User: The target is the bacterial cell division protein BolA: MNPAADNPRMARIQAMLTQALAPTRLELVDDSHRHAGHAGARQGGHFTLRIAAPGFAGKRPLECHRMIYAALGELMQTDIHALSIDLLPDAAVDLE

The starting minibinder is: MPPVLLRSEEEARAMARRVWRALLRYVRARGYRPLSPFKQEWIAHMIFEVAREYERAGQAVTREDFEAIVEYFGSVWKAWE

Backbone model:
């Protein structure tokens, strides 16, 4: 299996997040691996995102999630069926 | 409503249900079109993820937070109808 050929969604997601948020940490996992166990798998994938970005400093949780959703844009409707989010400490902001 | 500190996943889930019910009232009041069951489940999941982040961060959900969450997902609903 060629990971790059099998994960165009992950590449798009990572690119959009990097471009919009300039994250200091970005870990993305495809949790949907097979569609057989999930009724919505054909409509999009299930992803877990762990992310730290300077723009999250001092923001309320809703605000951080809105920034992520805005960065993903149309992918939220087409490529992503579920997104688990884990906001990591913004250590890069603290170092600056 | 007074600020609500969420102390467990169960409390976050209960808060997510409160948000969901308010979202349904919000969209009905505005005459928005119903979404497919899959789109509704997606929004319900994301509401839960937001509530979990308040719980993990130890930040109480204030009335202003609650209203902002409902308004945001109302805008998502409108965009998806």
């Amino acid at each position: 299996m060629n990971p790059a050929a099998d994960n165009p969604r992950m590449a798009r997601i990572q690119a959009m997040l990097t471009q919009a948020l300039a994250p200091t940490r970005l870990e993305l996992v495809d949790d949907s691996h097979r569609h057989a166990g999930h009724a919505g798998a054909r409509q999009g994938g299930h992803f877990t995102l762990r992310i730290a970005a300077p723009g999250f400093a001092g923001k309320r949780p809703l605000e951080c999630h809105r920034m992520i959703y805005a960065a993903l844009g149309e992918l939220m409707q087409t490529d992503i069926h579920a997104l688990s989010i884990d906001l990591l400490p913004d250590a890069a902001v603290d170092l600056e | 409503m007074p600020p609500v500190l969420l102390r467990s996943e169960e409390e976050a889930r209960a808060m997510a249900r409160r948000v969901w019910r308010a979202l349904l009232r919000y969209v009905r009041a505005r005459g928005y079109r119903p979404l497919s069951p899959f789109k509704q489940e997606w929004i319900a999941h994301m509401i839960f993820e937001v509530a979990r982040e308040y719980e993990r961060a130890g930040q109480a959900v204030t009335r202003e937070d609650f209203e902002a969450i409902v308004e945001y997902f109302g805008s998502v609903w409108k965009a998806w109808e």

Advisor: Every structure and outcome here is computed, not measured in a laboratory.

User: What does I69W+W80N do?

Advisor: Predicted affinity is much higher, so this candidate becomes the current lead. Binder W69 rests against target L62, as isoleucine did. Binder W80 lay against target M76 and Q77, whereas the small, polar asparagine only grazes Q77, which binder W42 now reaches. These contacts don't clearly explain the gain, and neither mutation can be credited alone.

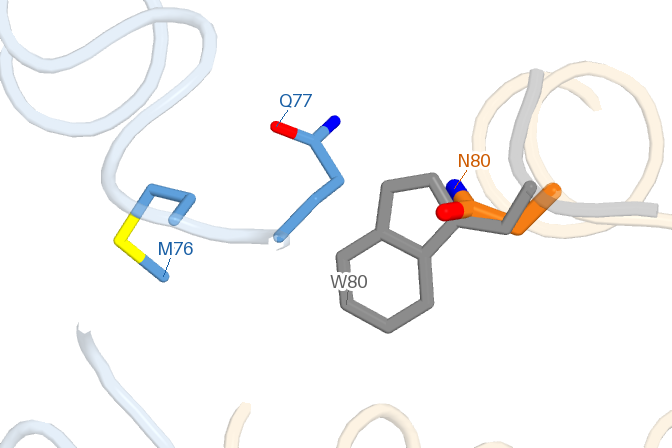
W80N beside target M76 and Q77, with the old side chain gray, the new one orange and target residues blue. Here and below, any dashes link polar atoms that lie close in one sampled model; the text counts only contacts that most of the models share.

User: How about W42L+E49M, both in helix 2?

Advisor: The pair has much lower predicted affinity. Binder W42 hydrogen-bonded to the backbone of target M76 and I80, and binder E49 to that of target I85. The nonpolar replacements lose all these bonds, a likely cause of the drop.

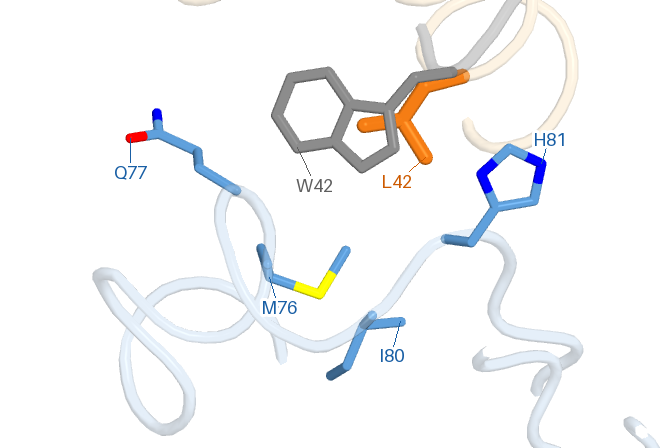
W42L with target M76, Q77, I80 and H81.

User: And V50Y+Y72I?

Advisor: Predicted affinity falls sharply. Binder V50 sat against target L62 and H65, and binder Y72 against target R66 and Y69. Tyrosine may crowd the valine's space, but the candidate has no reliable placement to confirm that.

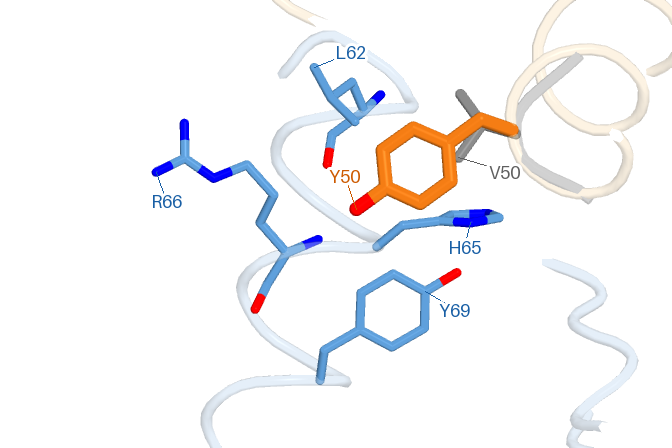
V50Y laid onto the earlier design's pose, near target L62, H65, R66 and Y69.

User: What about H45V+Y54W?

Advisor: It lowers predicted affinity. Binder W54 keeps tyrosine's contact with target P61 and adds L62, but binder V45 cannot make histidine's hydrogen bond to the target L83 backbone. Extra packing apparently fails to compensate.

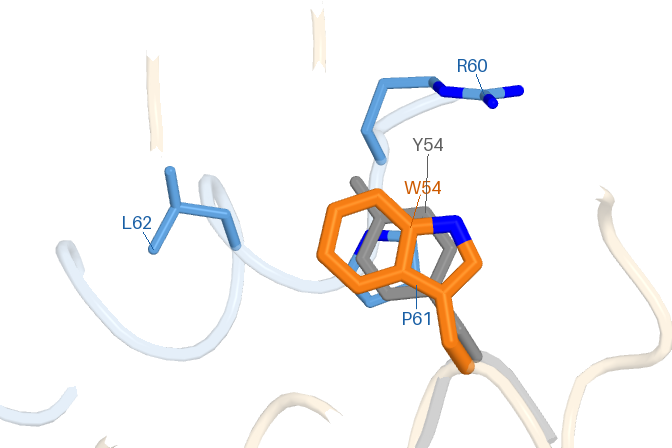
Y54W beside target R60, P61 and L62.

User: How does K39E+E53V+A60L fare?

Advisor: Its predicted affinity is far lower. Binder position 39 has no lasting contact either way, and position 60 keeps its backbone bond to target R60. Binder V53 adds packing against target I85 but loses glutamate's bond to the L87 backbone. Bonds to target I80 and L83 also disappear, suggesting a wider loosening.

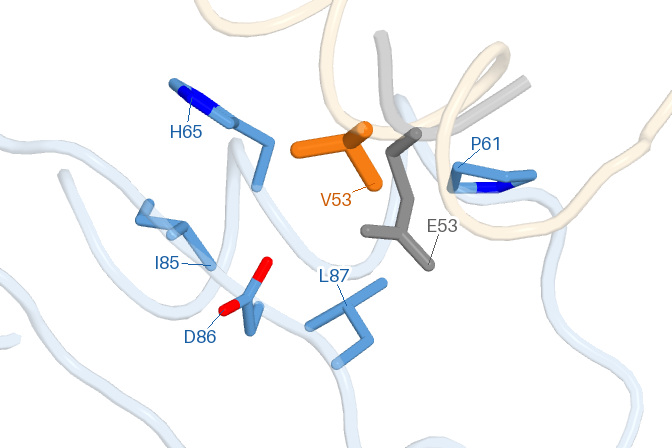
E53V among target P61, H65, I85 and L87.

User: What happens with E53Y+T62I?

Advisor: Predicted affinity drops a long way. Binder Y53 keeps the bond to target L87 and adds contact with H65, while binder I62, in the loop, presses closer to target R60. However, binder H45 and E49 lose their bonds to the target strand's backbone, which may matter more.

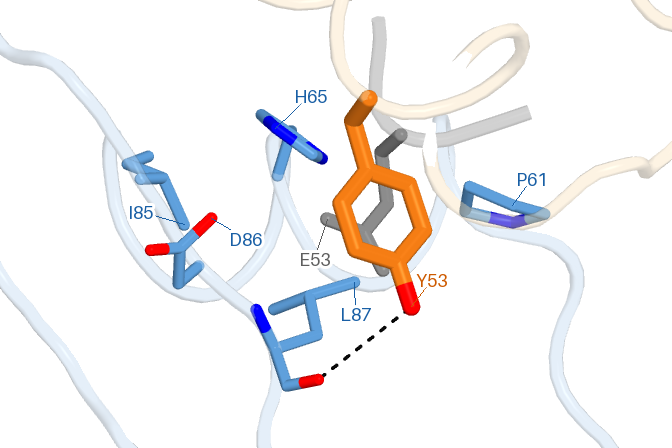
E53Y with target P61, H65 and L87.

User: And W69I+Y72F+N80W, in helix 3?

Advisor: This candidate, the starting sequence plus Y72F, has much lower predicted affinity than the current lead. Binder I69 still meets target L62, and binder F72 keeps tyrosine's partners. Binder W80 regains target Q77 as binder W42 loses it, and backbone bonds to target M76 and L83 vanish. The two tryptophans may compete for space.

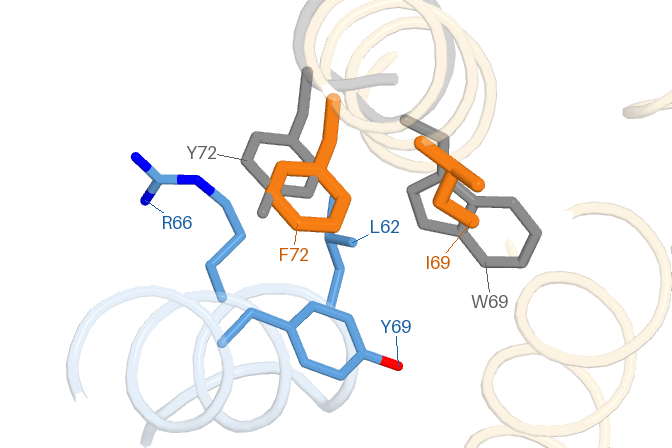
Y72F and W69I beside target L62, R66 and Y69.

User: What does E53M+Q59Y+A60L give?

Advisor: Lower predicted affinity. Binder M53 packs more broadly, adding target H65 and I85, but gives up the L87 hydrogen bond. In the binder's loop, Y59 replaces glutamine's bond to target R60 with packing, while L60 keeps its backbone bond. Trading polar contacts for bulk seems unhelpful here.

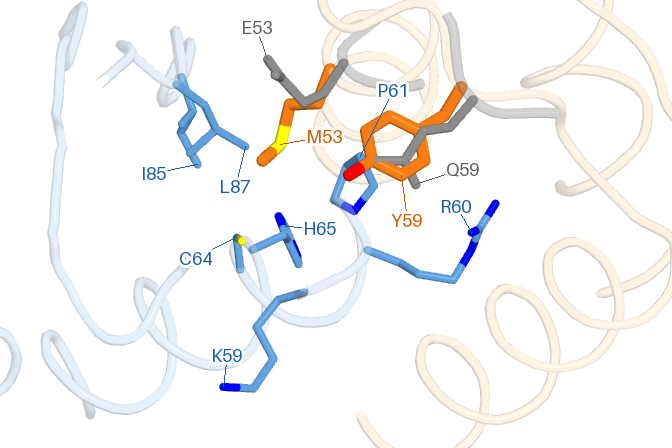
E53M and Q59Y with target R60, P61, H65, I85 and L87.

User: How about E53R+Y54N+A68L?

Advisor: Predicted affinity is far lower, and the binder's placement becomes uncertain. Binder E53 and Y54 both lay against target P61, while binder A68 only brushed target L62. Reversing a charge and removing a ring may disrupt this patch, but the cause is unresolved.

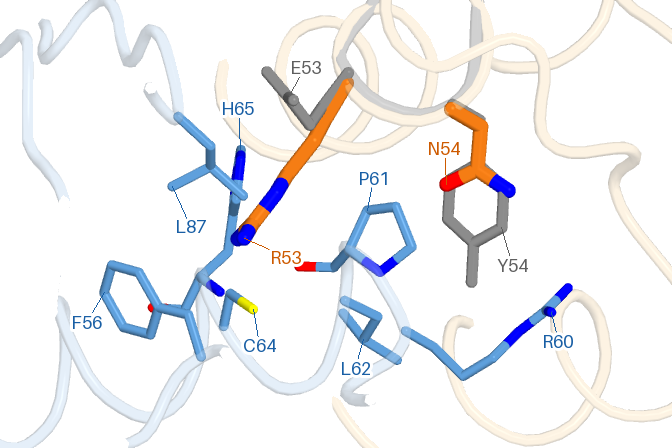
E53R and Y54N laid onto the earlier design's pose, near target P61, L62, H65 and L87.

User: And F38S+Y72F?

Advisor: A large fall in predicted affinity follows. Binder F72 retains the contacts with target R66 and Y69. Binder F38 covered target Q43 and H81, whereas serine hardly reaches H81, and nearby binder W42 loses its bond to target M76. The missing ring is the likelier cause.

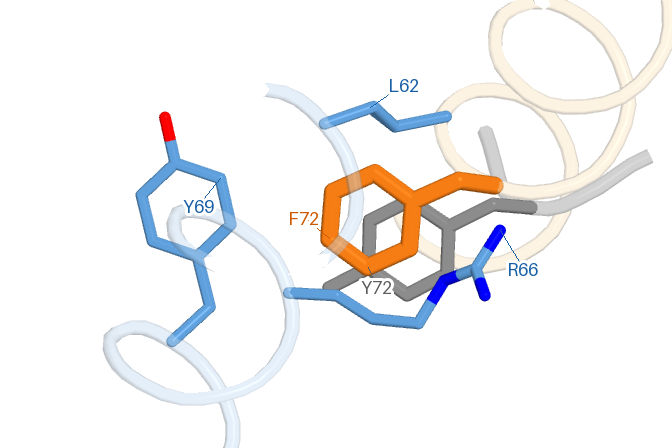
Y72F near target L62, R66 and Y69.

User: What comes of F38V+E49K+A60S?

Advisor: Predicted affinity is much lower, and the binder shifts. Its K49 forms a salt bridge with target D86 and bonds to S84, but glutamate's bond to the I85 backbone is gone. Binder V38 meets target H38 instead of Q43 and H81, and binder S60 lets go of target R60. The new charge pair apparently cannot offset these losses.

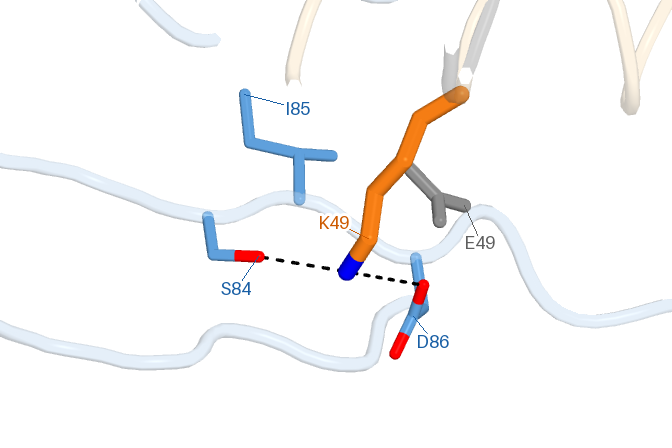
E49K near target S84, I85 and D86, with the old binder laid onto the new pose.

User: What about W42K+Y54Q?

Advisor: Predicted affinity is higher, making this the current lead. Like tryptophan, binder K42 hydrogen-bonds to the backbone of target M76 and I80, though it packs less. Its ammonium group suits backbone carbonyls, suggesting that this site needs a donor more than a large ring. Binder Q54 keeps the contact with target P61. Each mutation's share is unknown.

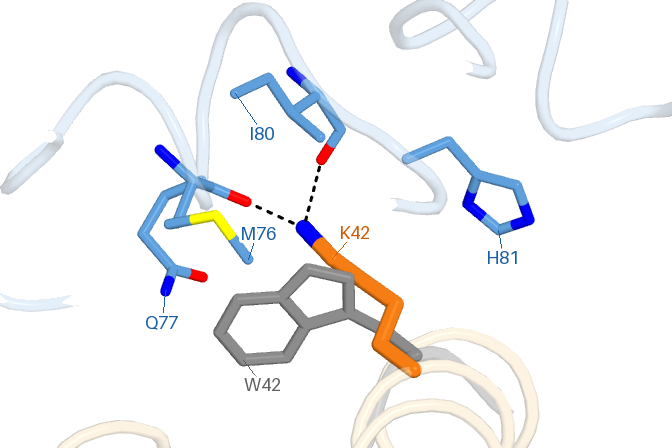
W42K with target M76, Q77, I80 and H81.

User: How does K42W+E53W compare?

Advisor: It comes out far lower in predicted affinity. Binder W53 spreads across target P61, C64, H65, I68 and I85, and its backbone partner switches from L87 to I85. Binder W42 touches target M76 without either of lysine's bonds. Since W42 made those bonds earlier, the bulky W53 may be displacing the helix.

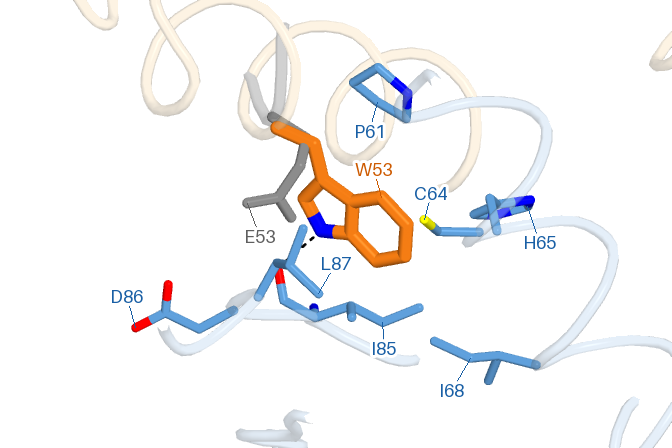
E53W among target P61, C64, H65, I68 and I85.

User: And F38W+R56T?

Advisor: Predicted affinity is about the same, so the current lead stays. Binder W38 keeps target Q43 and H81 and adds R42. Binder T56 loses arginine's salt bridge to target D86 and its bond to the I85 backbone. The effects may cancel, or both may be small.

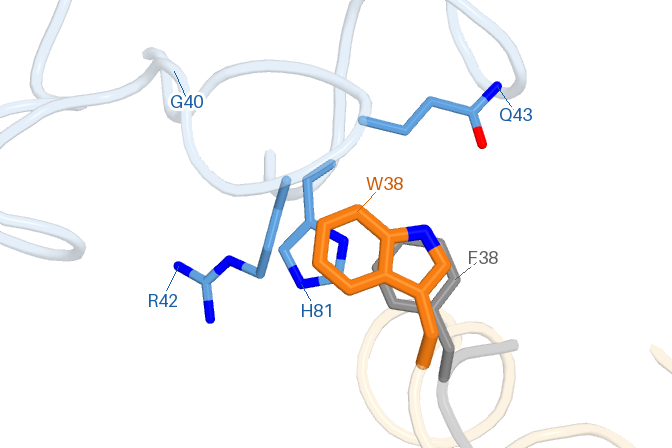
F38W beside target R42, Q43 and H81.

User: What does H45I+E53L do?

Advisor: It makes predicted affinity much lower. Binder I45 loses the bond to the target L83 backbone and only skims H81 and A82. Binder L53 touches target I85 and L87 but cannot form glutamate's bonds to H65 and L87. Removing polar groups from this helix face again appears costly.

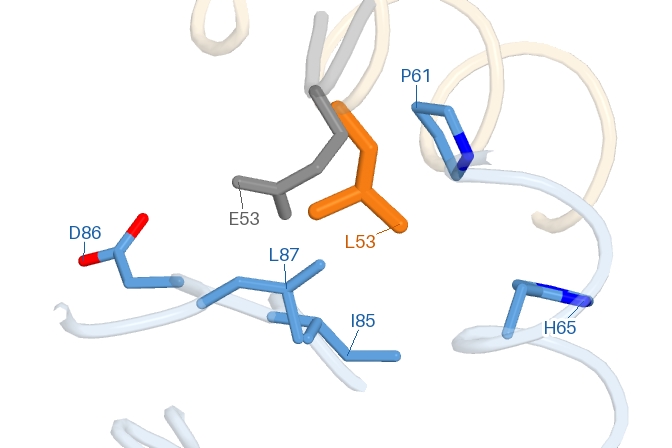
E53L with target H65, I85 and L87.

User: How about E53S+Q54Y+W69I?

Advisor: Predicted affinity rises, and this candidate becomes the current lead. Binder S53 keeps a hydrogen bond to target H65 while removing a negative charge near target D86, plausibly easing repulsion. Binder E49 gains a bond to target S84. The restored binder Y54 and I69 meet target P61 and L62, as their predecessors did, and may also contribute.

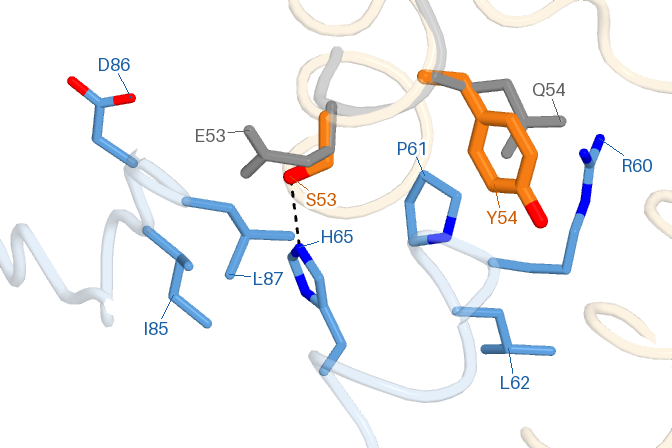
E53S and Q54Y near target P61, L62, H65 and D86.

User: And A60P+Y72F?

Advisor: Predicted affinity is essentially unchanged, and the mutations are not kept. Proline lacks a backbone NH, and binder positions 59 and 60 both lose their bonds to target R60. Binder F72 holds target R66 and Y69 and adds L62, so tyrosine's hydroxyl looks dispensable.

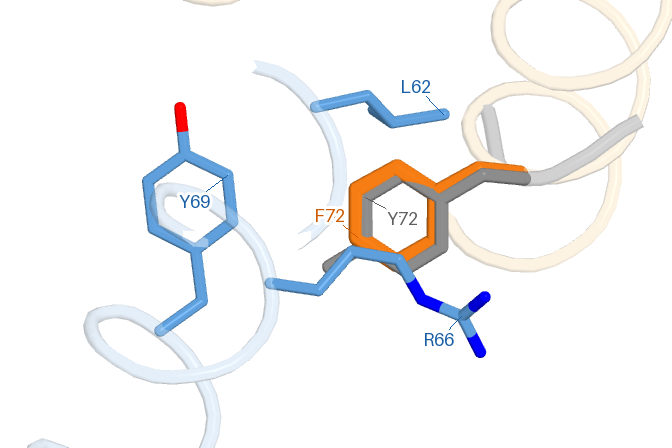
Y72F beside target L62, R66 and Y69.

User: Which design is best overall?

Advisor: The current lead, which differs from the start by W42K+E53S+W80N and has much higher predicted affinity: MPPVLLRSEEEARAMARRVWRALLRYVRARGYRPLSPFKQEKIAHMIFEVARSYERAGQAVTREDFEAIVEYFGSVWKANE

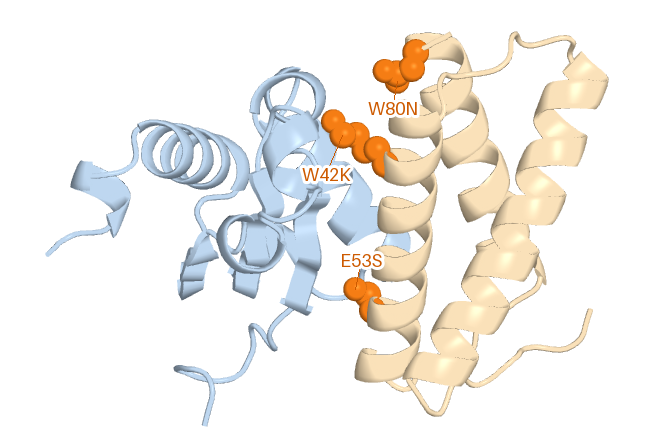
The whole final complex, with the target pale blue, the binder pale orange and side chains that differ from the start as orange spheres.

User: What does this target want from a binder?

Advisor: The predictions favor a helix 2 that hydrogen-bonds to the target's backbone: binder K42 to target M76 and I80, binder H45 to target L83, and binder E49 to target I85. At binder position 53, they favor a small, neutral, polar side chain that bonds to target H65.

Nonpolar packing lies alongside. Binder M46 meets target Y69 and M76, binder V50 and I69 meet target L62, and binder Y54 meets target P61, though positions 54 and 69 tolerate some variety. Aromatic rings appear preferred at binder positions 38 and 72, and asparagine over tryptophan at 80. Binder R56 and D65 pair with target D86 and R60, respectively, although R56 can go without net cost alongside F38W.

The predictions disfavor candidates with aliphatic side chains at binder positions 42, 45 or 49, a reversed charge at 49, bulk at 50, or hydrophobic or large residues at 53. These preferences are inferred from combined mutations, but added packing repeatedly fails to make up for lost hydrogen bonds to the target's backbone.